User: The target is a cyclophilin TM1367-like domain-containing protein from Candidatus Verstraetearchaeota, possibly just one domain of it: MPSSKESEIPILIEFESAKAEGVLSRILSPRTVESIVGALPFTSRTFLWKEEIYFETPVSAGPEKPRSTVTPGTLAYWPPSRAFCVFFGDSQPYSPVNVVGKLVSPLEAVRRVKRGEWVTVRMKC

The starting design is an 81-residue minibinder: SEEEIRRVAAEILRLLEQLQAEAESSPSPESARWIRALIEAMKVNLAEILASDDSPEDKIVLLEFLARFLSRYLAWVRANQ

A model of the two together, with the target as the first chain:
Amino acid sequence: MPSSKESEIPILIEFESAKAEGVLSRILSPRTVESIVGALPFTSRTFLWKEEIYFETPVSAGPEKPRSTVTPGTLAYWPPSRAFCVFFGDSQPYSPVNVVGKLVSPLEAVRRVKRGEWVTVRMKC
Amino acid sequence: SEEEIRRVAAEILRLLEQLQAEAESSPSPESARWIRALIEAMKVNLAEILASDDSPEDKIVLLEFLARFLSRYLAWVRANQ
């Protein structure tokens, strides 16, 4: 029970073509991360924009310490469309995002992901 | 079906037109640039879905996601002007 309250929560982001590990961090966006953790596991369909993977979530959260710039490996939540975002290159968000964590896997692991793949996000137990 | 694909694609195009109007009326040049950049990205996504070898069923799923994505974004833009 208390493990869901840890500040860093390991997750798996499982695409059809790739599996990636990441870590959500409550310190970065505590309310957003709490909502995401409470919704795990969930499935969605991927979309691509430049070097960013994004997909719809069941999470509804407003802006929280929003940032207009991110670095490769950032995991973020985009409030306008309730999207989970995986940044794997130099792409920047359309508008400010709530940063929720980082990839642990090498960025190369997600570069082969294609538009339309199913994706599942789950806790790494 | 092709009819459902055309219907959802038409809805997406209507949403993009409404977003364009929001960009034109935006009091913020930065917000207008963000909206326009998203419109261009979504036009590319729409064209790629329609031209793809995906099954009709998969196309519909992707188009419906795109429509929901744009509908939510439009509502957010209007609420935050």

Where do they meet?

Model: Binder helices 2 and 3 lie across target strands and loops. The target offers aromatic side chains (Phe47, Trp49, Tyr54, Trp78, Tyr94), a loop bearing Pro80 and Ser81, and charges at Arg45, Glu56, Arg82 and Arg115. All structures and effects described here come from computation, not experiment.

User: What does p.Phe65His do in binder helix 3?

Model: Predicted binding is about unchanged, so Phe65 stays. Histidine keeps phenylalanine's contact with target Phe47 and adds target Arg45. Meanwhile, binder Leu62 leaves target Arg45 and Gly116, and binder Phe69 loses a backbone hydrogen bond to target Ser81.

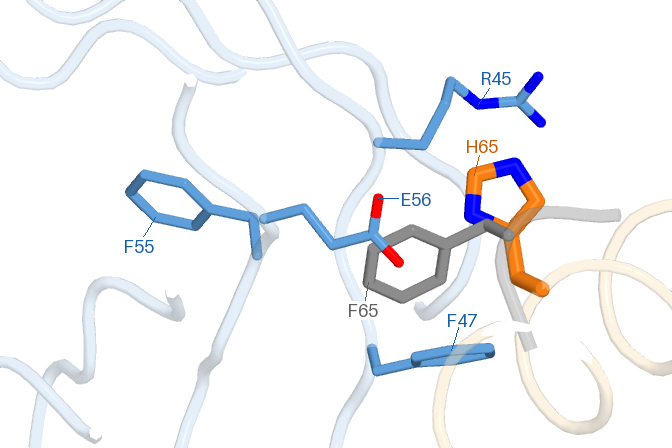
The p.Phe65His edit, with the old side chain gray, the new one orange, and target Arg45, Phe47 and Glu56 blue. Here and below, any dashes link polar atoms that lie close in one sampled model; the text goes by what most predictions agree on, which may be fewer bonds.

User: And p.Arg68His, a turn further along?

Model: It is predicted to be neutral and is not kept. Arginine's salt bridge with target Glu56 becomes a hydrogen bond from histidine, suggesting that a polar partner suffices here.

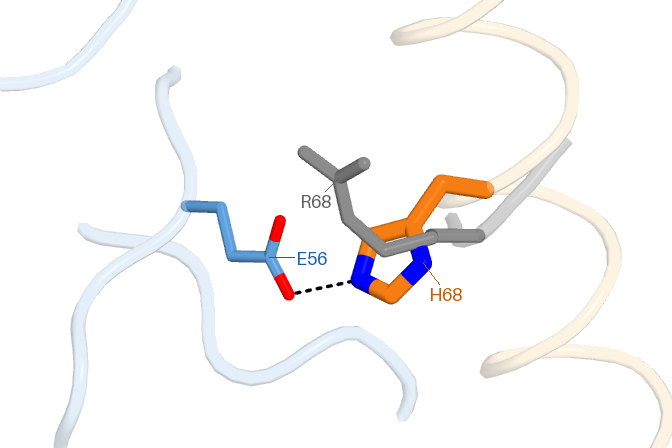
The p.Arg68His edit beside target Glu56.

User: What about p.Phe69Arg, next door?

Model: Predicted binding stays much the same, and Phe69 remains. Like the ring, arginine rests against target Tyr54 and Trp78, and it hydrogen-bonds to target Ser81. Its long chain and flat charged tip may suit these aromatic neighbours.

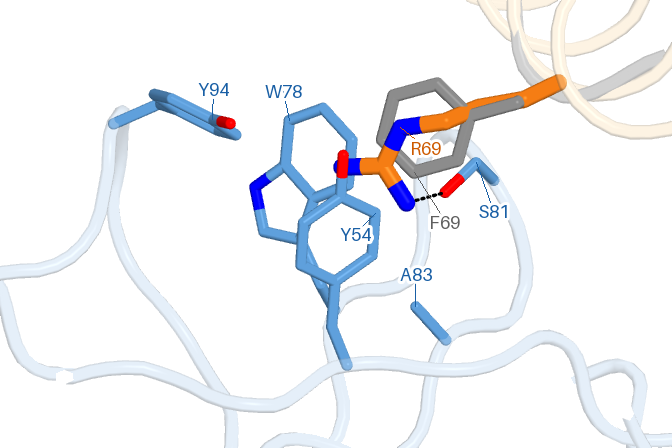
The p.Phe69Arg edit among target Tyr54, Trp78 and Ser81.

User: How does p.Tyr73Arg fare in the same helix?

Model: It is a far poorer predicted binder and is dropped. Tyrosine lies against target Trp78 and Pro80, whereas the arginine variant cannot be placed reliably. A charge may be unwelcome on this nonpolar patch, but there are no dependable new contacts to confirm that.

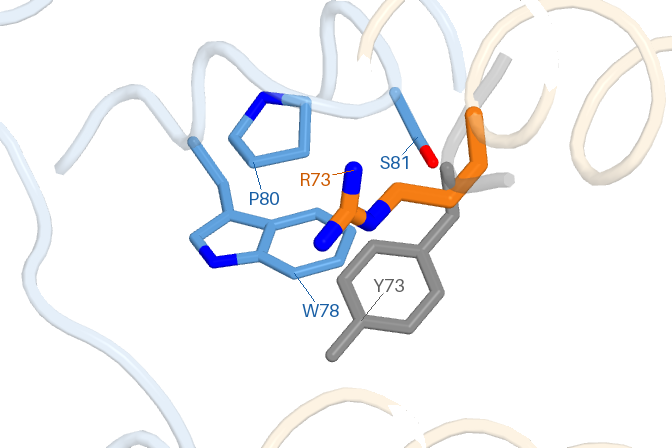
The p.Tyr73Arg edit with target Trp78, Pro80 and Ser81.

User: What happens with p.Phe65Tyr?

Model: This round is predicted to be neutral, leaving phenylalanine in place. Tyrosine, longer by a hydroxyl, holds on to target Phe47 and also reaches target Arg45 and Glu56, while binder Leu62 loses touch with that arginine.

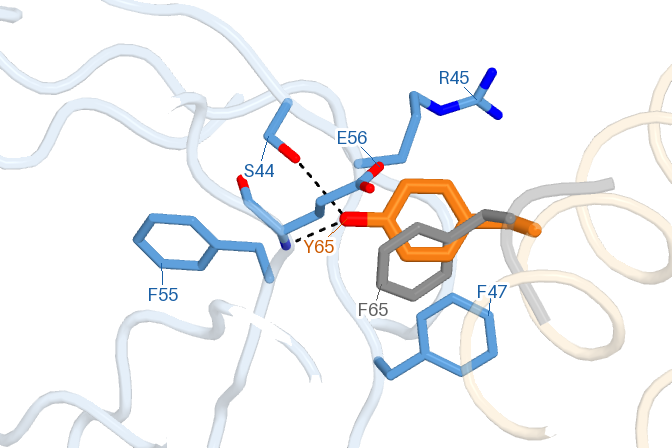
The p.Phe65Tyr edit near target Arg45, Phe47 and Glu56.

User: And p.Asp54Glu, in a binder loop?

Model: Predicted binding is essentially unchanged, so Asp54 stays. The edit lengthens the side chain while preserving its charge, and neither version makes lasting contact with the target.

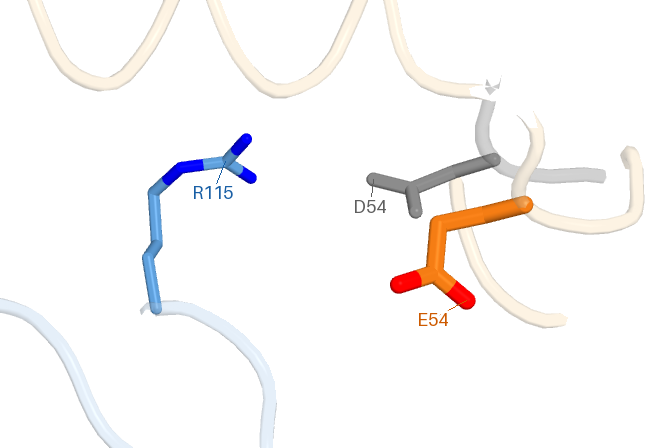
The p.Asp54Glu edit, shown with target Arg115.

User: What does p.Leu38Val do in helix 2?

Model: Predicted binding is improved, making this the best design so far. Valine meets target Trp78 and Tyr94, just as leucine does. Elsewhere, binder Val44 gains contact with target Trp49 and binder Arg68 settles against target Glu56, although binder Phe69 loses its backbone hydrogen bond. The shorter hydrophobic side chain may let the helices seat better.

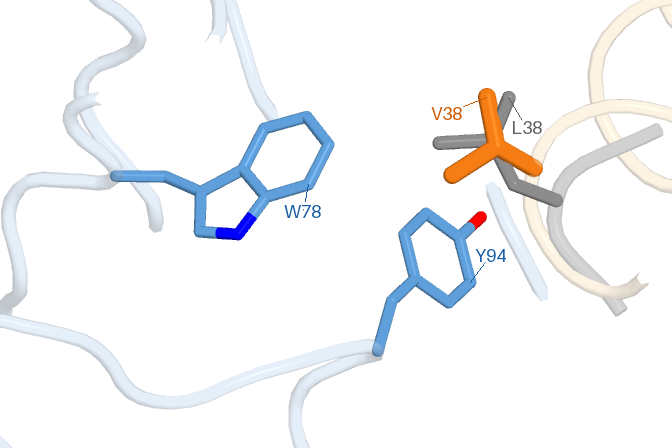
The p.Leu38Val edit beside target Trp78 and Tyr94.

User: With Val38 carried forward, what about p.Trp76Val in helix 3?

Model: That variant is predicted to bind more weakly, so Trp76 stays. Tryptophan's broad ring lies on target Pro80, a common pairing, while valine seems too short to keep hold of the target. Binder Phe69 also loses contact with target Tyr54.

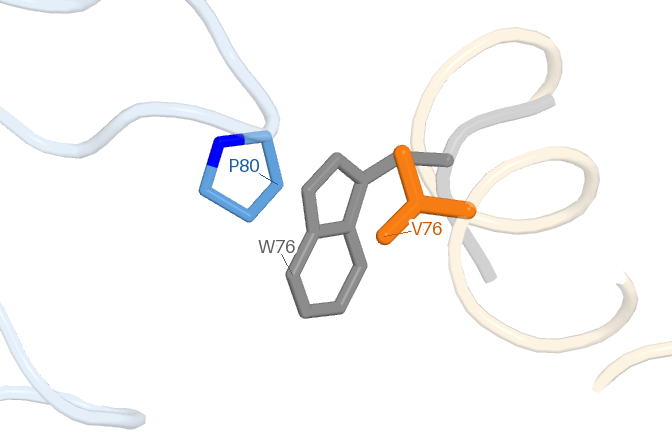
The p.Trp76Val edit with target Pro80.

User: How does p.Met42Glu fare in helix 2?

Model: It is predicted to bind far more tightly, and Glu42 joins Val38 in the best design so far. Methionine simply rests against target Tyr54, whereas glutamate hydrogen-bonds to both target Tyr54 and Tyr94. The backbone bond from binder Phe69 to target Ser81 also returns. Tyrosine hydroxyls are good donors for a carboxylate, which probably explains why an acid suits this aromatic spot.

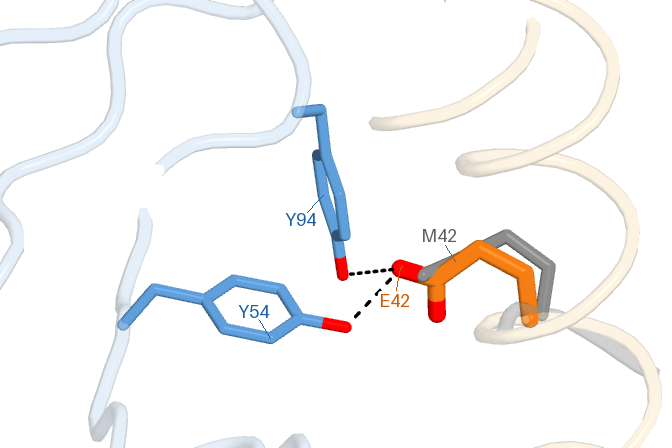
The p.Met42Glu edit beside target Tyr54 and Tyr94.

User: And p.Phe69Leu?

Model: Predicted binding is reduced, and the edit is discarded. Leucine still touches target Tyr54 and Ser81, but loses target Trp78 and the backbone hydrogen bond. Since arginine reaches that tryptophan and is tolerated in an earlier round, reach may matter more than aromaticity.

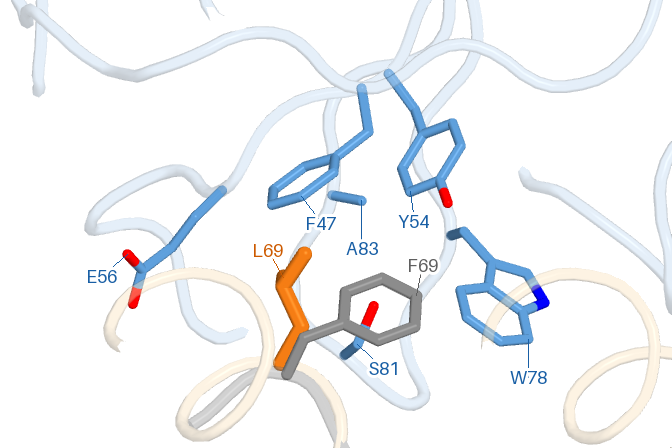
The p.Phe69Leu edit among target Tyr54, Trp78 and Ser81.

User: What comes of p.Arg72Asn in helix 3?

Model: It is predicted to be deleterious, so Arg72 remains. Arginine forms a salt bridge with target Glu56 and leans on target Arg82 despite their like charges. The shorter, uncharged asparagine only grazes target Glu56, Pro80 and Ser81, so the lost bridge is a likely cause.

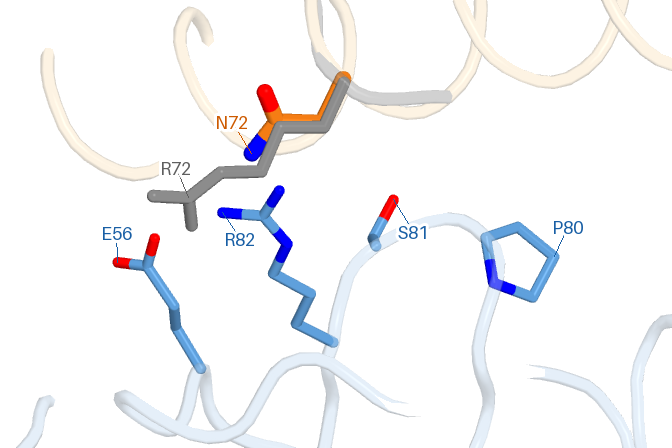
The p.Arg72Asn edit with target Glu56, Pro80, Ser81 and Arg82.

User: What about p.Val38Glu?

Model: Predicted binding is greatly reduced, and Val38 stays. Glutamate keeps valine's contact with target Trp78 but not with target Tyr94. Binder Trp34 and Ala37 gain contacts with that tyrosine, while binder Ala41 and Glu42 lose theirs. Unlike Glu42, this acid finds no hydrogen-bond partner on the target, so burying its charge is probably costly.

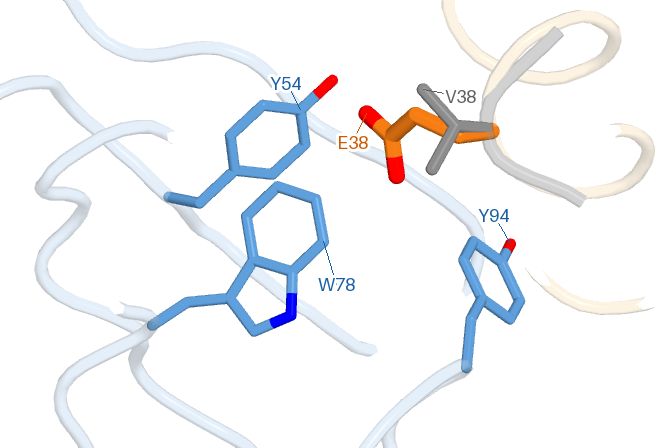
The p.Val38Glu edit near target Tyr54, Trp78 and Tyr94.

User: And p.Ile49Glu, further along helix 2?

Model: The result is a poorer predicted binder, so Ile49 is retained. Isoleucine lies against target Arg115, and glutamate replaces that packing with a salt bridge. The new charge pair may not repay the loss of nonpolar contact and the cost of shedding water.

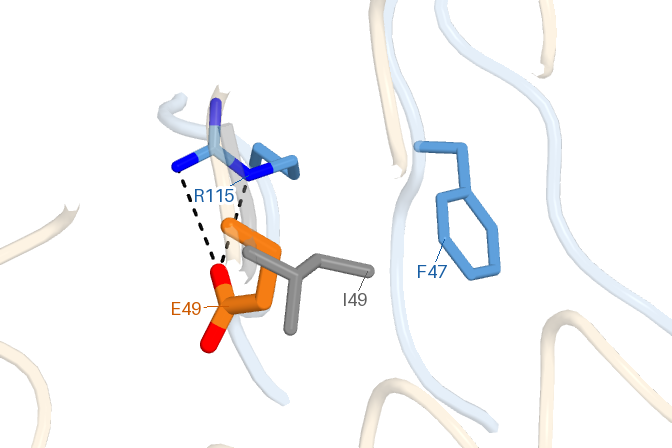
The p.Ile49Glu edit with target Phe47 and Arg115.

User: What does p.Tyr73Val do?

Model: It is predicted to be beneficial, and Val73 is carried forward with Val38 and Glu42. Valine keeps tyrosine's contacts with target Trp78 and Pro80 and adds target Ser81. Binder Trp34 trades target Pro96 for Trp78 and Tyr94, and binder Ala37 also meets that tyrosine. Hydrogen bonds are lost from binder Glu42 to target Tyr94 and from binder Phe69 to target Ser81. A compact nonpolar residue may allow a fit that outweighs those losses.

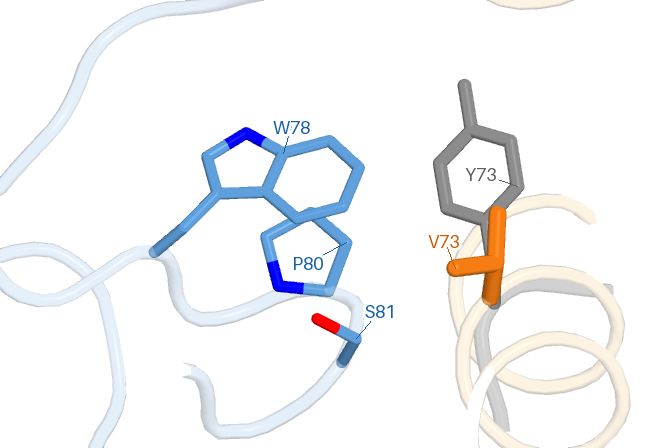
The p.Tyr73Val edit beside target Trp78, Pro80 and Ser81.

User: How does p.Phe65Met compare with that design?

Model: Predicted binding is about the same, and the edit is not adopted. Phenylalanine now touches target Ser44, Arg45, Phe47 and Glu56. Flexible methionine keeps only the arginine and phenylalanine contacts, which suggests the others contribute little.

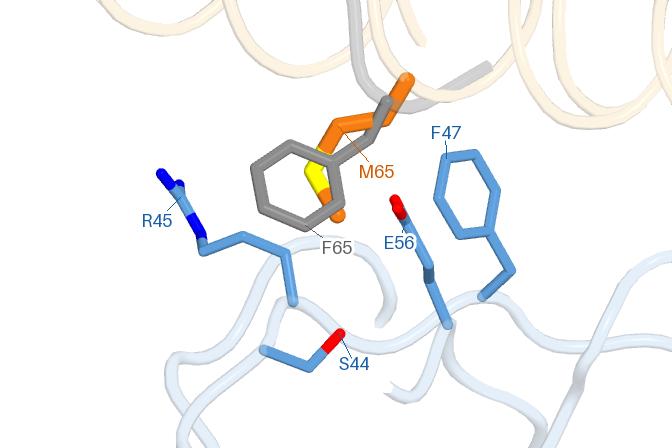
The p.Phe65Met edit among target Ser44, Arg45, Phe47 and Glu56.

User: And p.Arg72Lys?

Model: The prediction is neutral, so Arg72 stays. Lysine preserves the salt bridge to target Glu56 and the packing against target Ser81 and Arg82. Either long, positive side chain appears to serve.

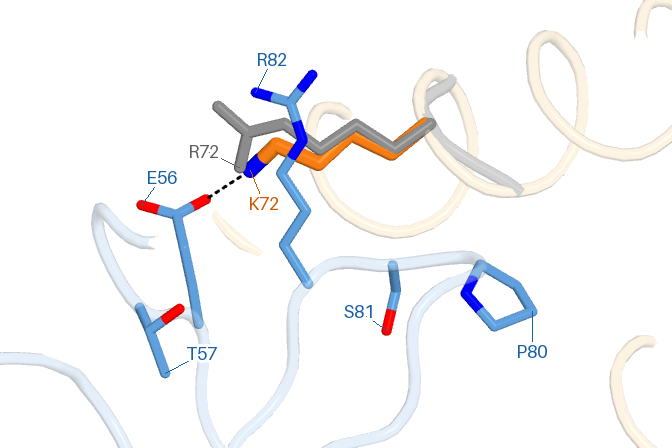
The p.Arg72Lys edit near target Glu56, Ser81 and Arg82.

User: What happens with p.Phe65Asn?

Model: Predicted binding is roughly unchanged, and Phe65 remains. Of the ring's partners, the small polar asparagine keeps only target Phe47. Binder Phe69 also picks up that residue, while binder Asn45 loses it along with a hydrogen bond to target Tyr54. The contacts do not explain why these losses cost so little.

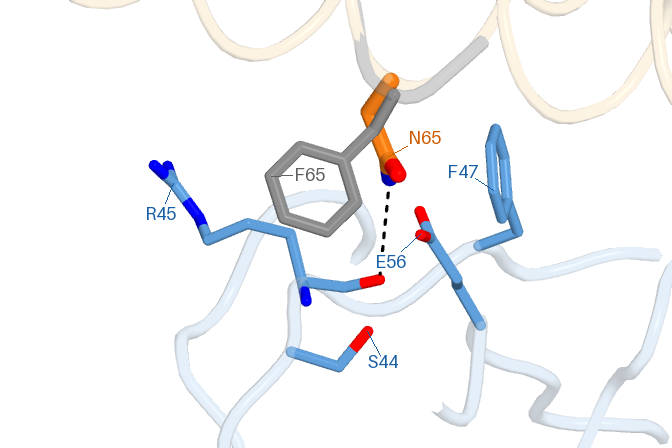
The p.Phe65Asn edit with target Ser44, Arg45, Phe47 and Glu56.

User: What about p.Glu40Asp in helix 2?

Model: It is predicted to be neutral and is not carried forward. Glutamate touches target Trp49, while the shorter aspartate has no persistent partner, so that contact seems dispensable.

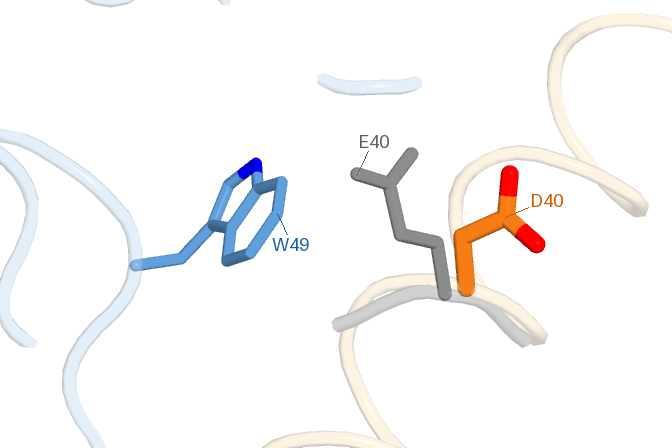
The p.Glu40Asp edit with target Trp49.

User: How does p.Arg72Ser fare?

Model: This variant is predicted to bind far more weakly and is dropped. Serine touches target Trp78 and Pro80 and hydrogen-bonds to the proline's backbone, but the salt bridge to target Glu56 is gone. Binder Arg68 stops packing against that glutamate, and binder Trp76 loses target Pro63 and Pro79. Together with asparagine and lysine, this suggests that a long positive side chain helps position helix 3.

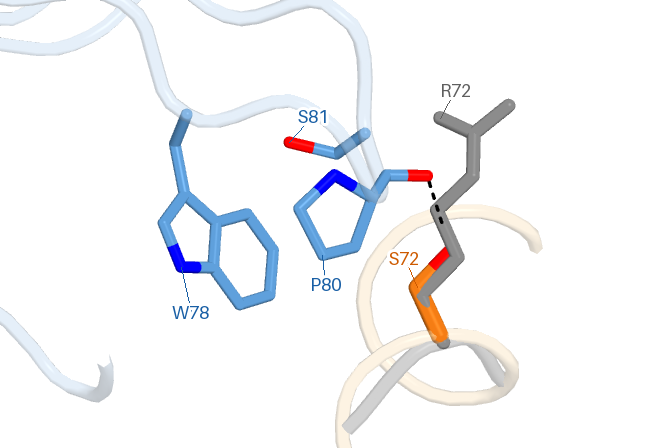
The p.Arg72Ser edit with target Trp78, Pro80 and Ser81, the old binder overlaid on the new pose.

User: Which design is best overall?

Model: The one combining p.Leu38Val, p.Met42Glu and p.Tyr73Val, a far better predicted binder than the start: SEEEIRRVAAEILRLLEQLQAEAESSPSPESARWIRAVIEAEKVNLAEILASDDSPEDKIVLLEFLARFLSRVLAWVRANQ

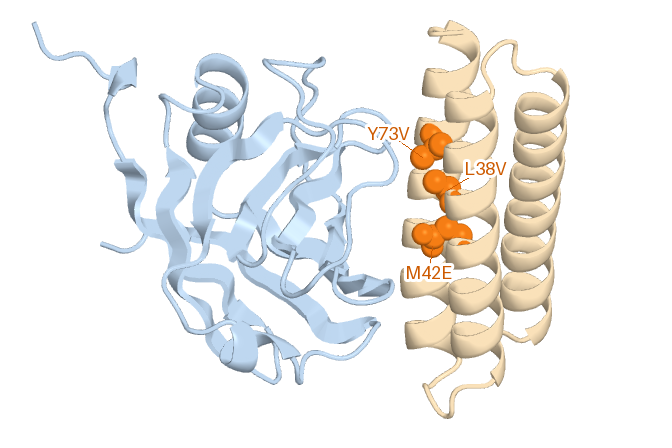
The whole final complex, with the target pale blue, the binder pale orange and the side chains that differ from the start as orange spheres.

User: What does this target want from a binder?

Model: The predictions favor compact nonpolar residues at binder positions 38 and 73, both against target Trp78, and glutamate at binder position 42 to accept a hydrogen bond from target Tyr54. Along binder helix 3, they favor a side chain at 69 that reaches target Trp78, arginine or lysine at 72 for target Glu56, and a broad ring at 76 over the target's prolines. Binder position 65 tolerates varied chemistry, and the single edits at 40, 54 and 68 make little predicted difference.

On the binder, they argue against glutamate at 38, arginine at 73, leucine at 69, short uncharged residues at 72 and valine at 76. They also prefer isoleucine to glutamate at binder position 49, even though the acid forms a salt bridge with target Arg115.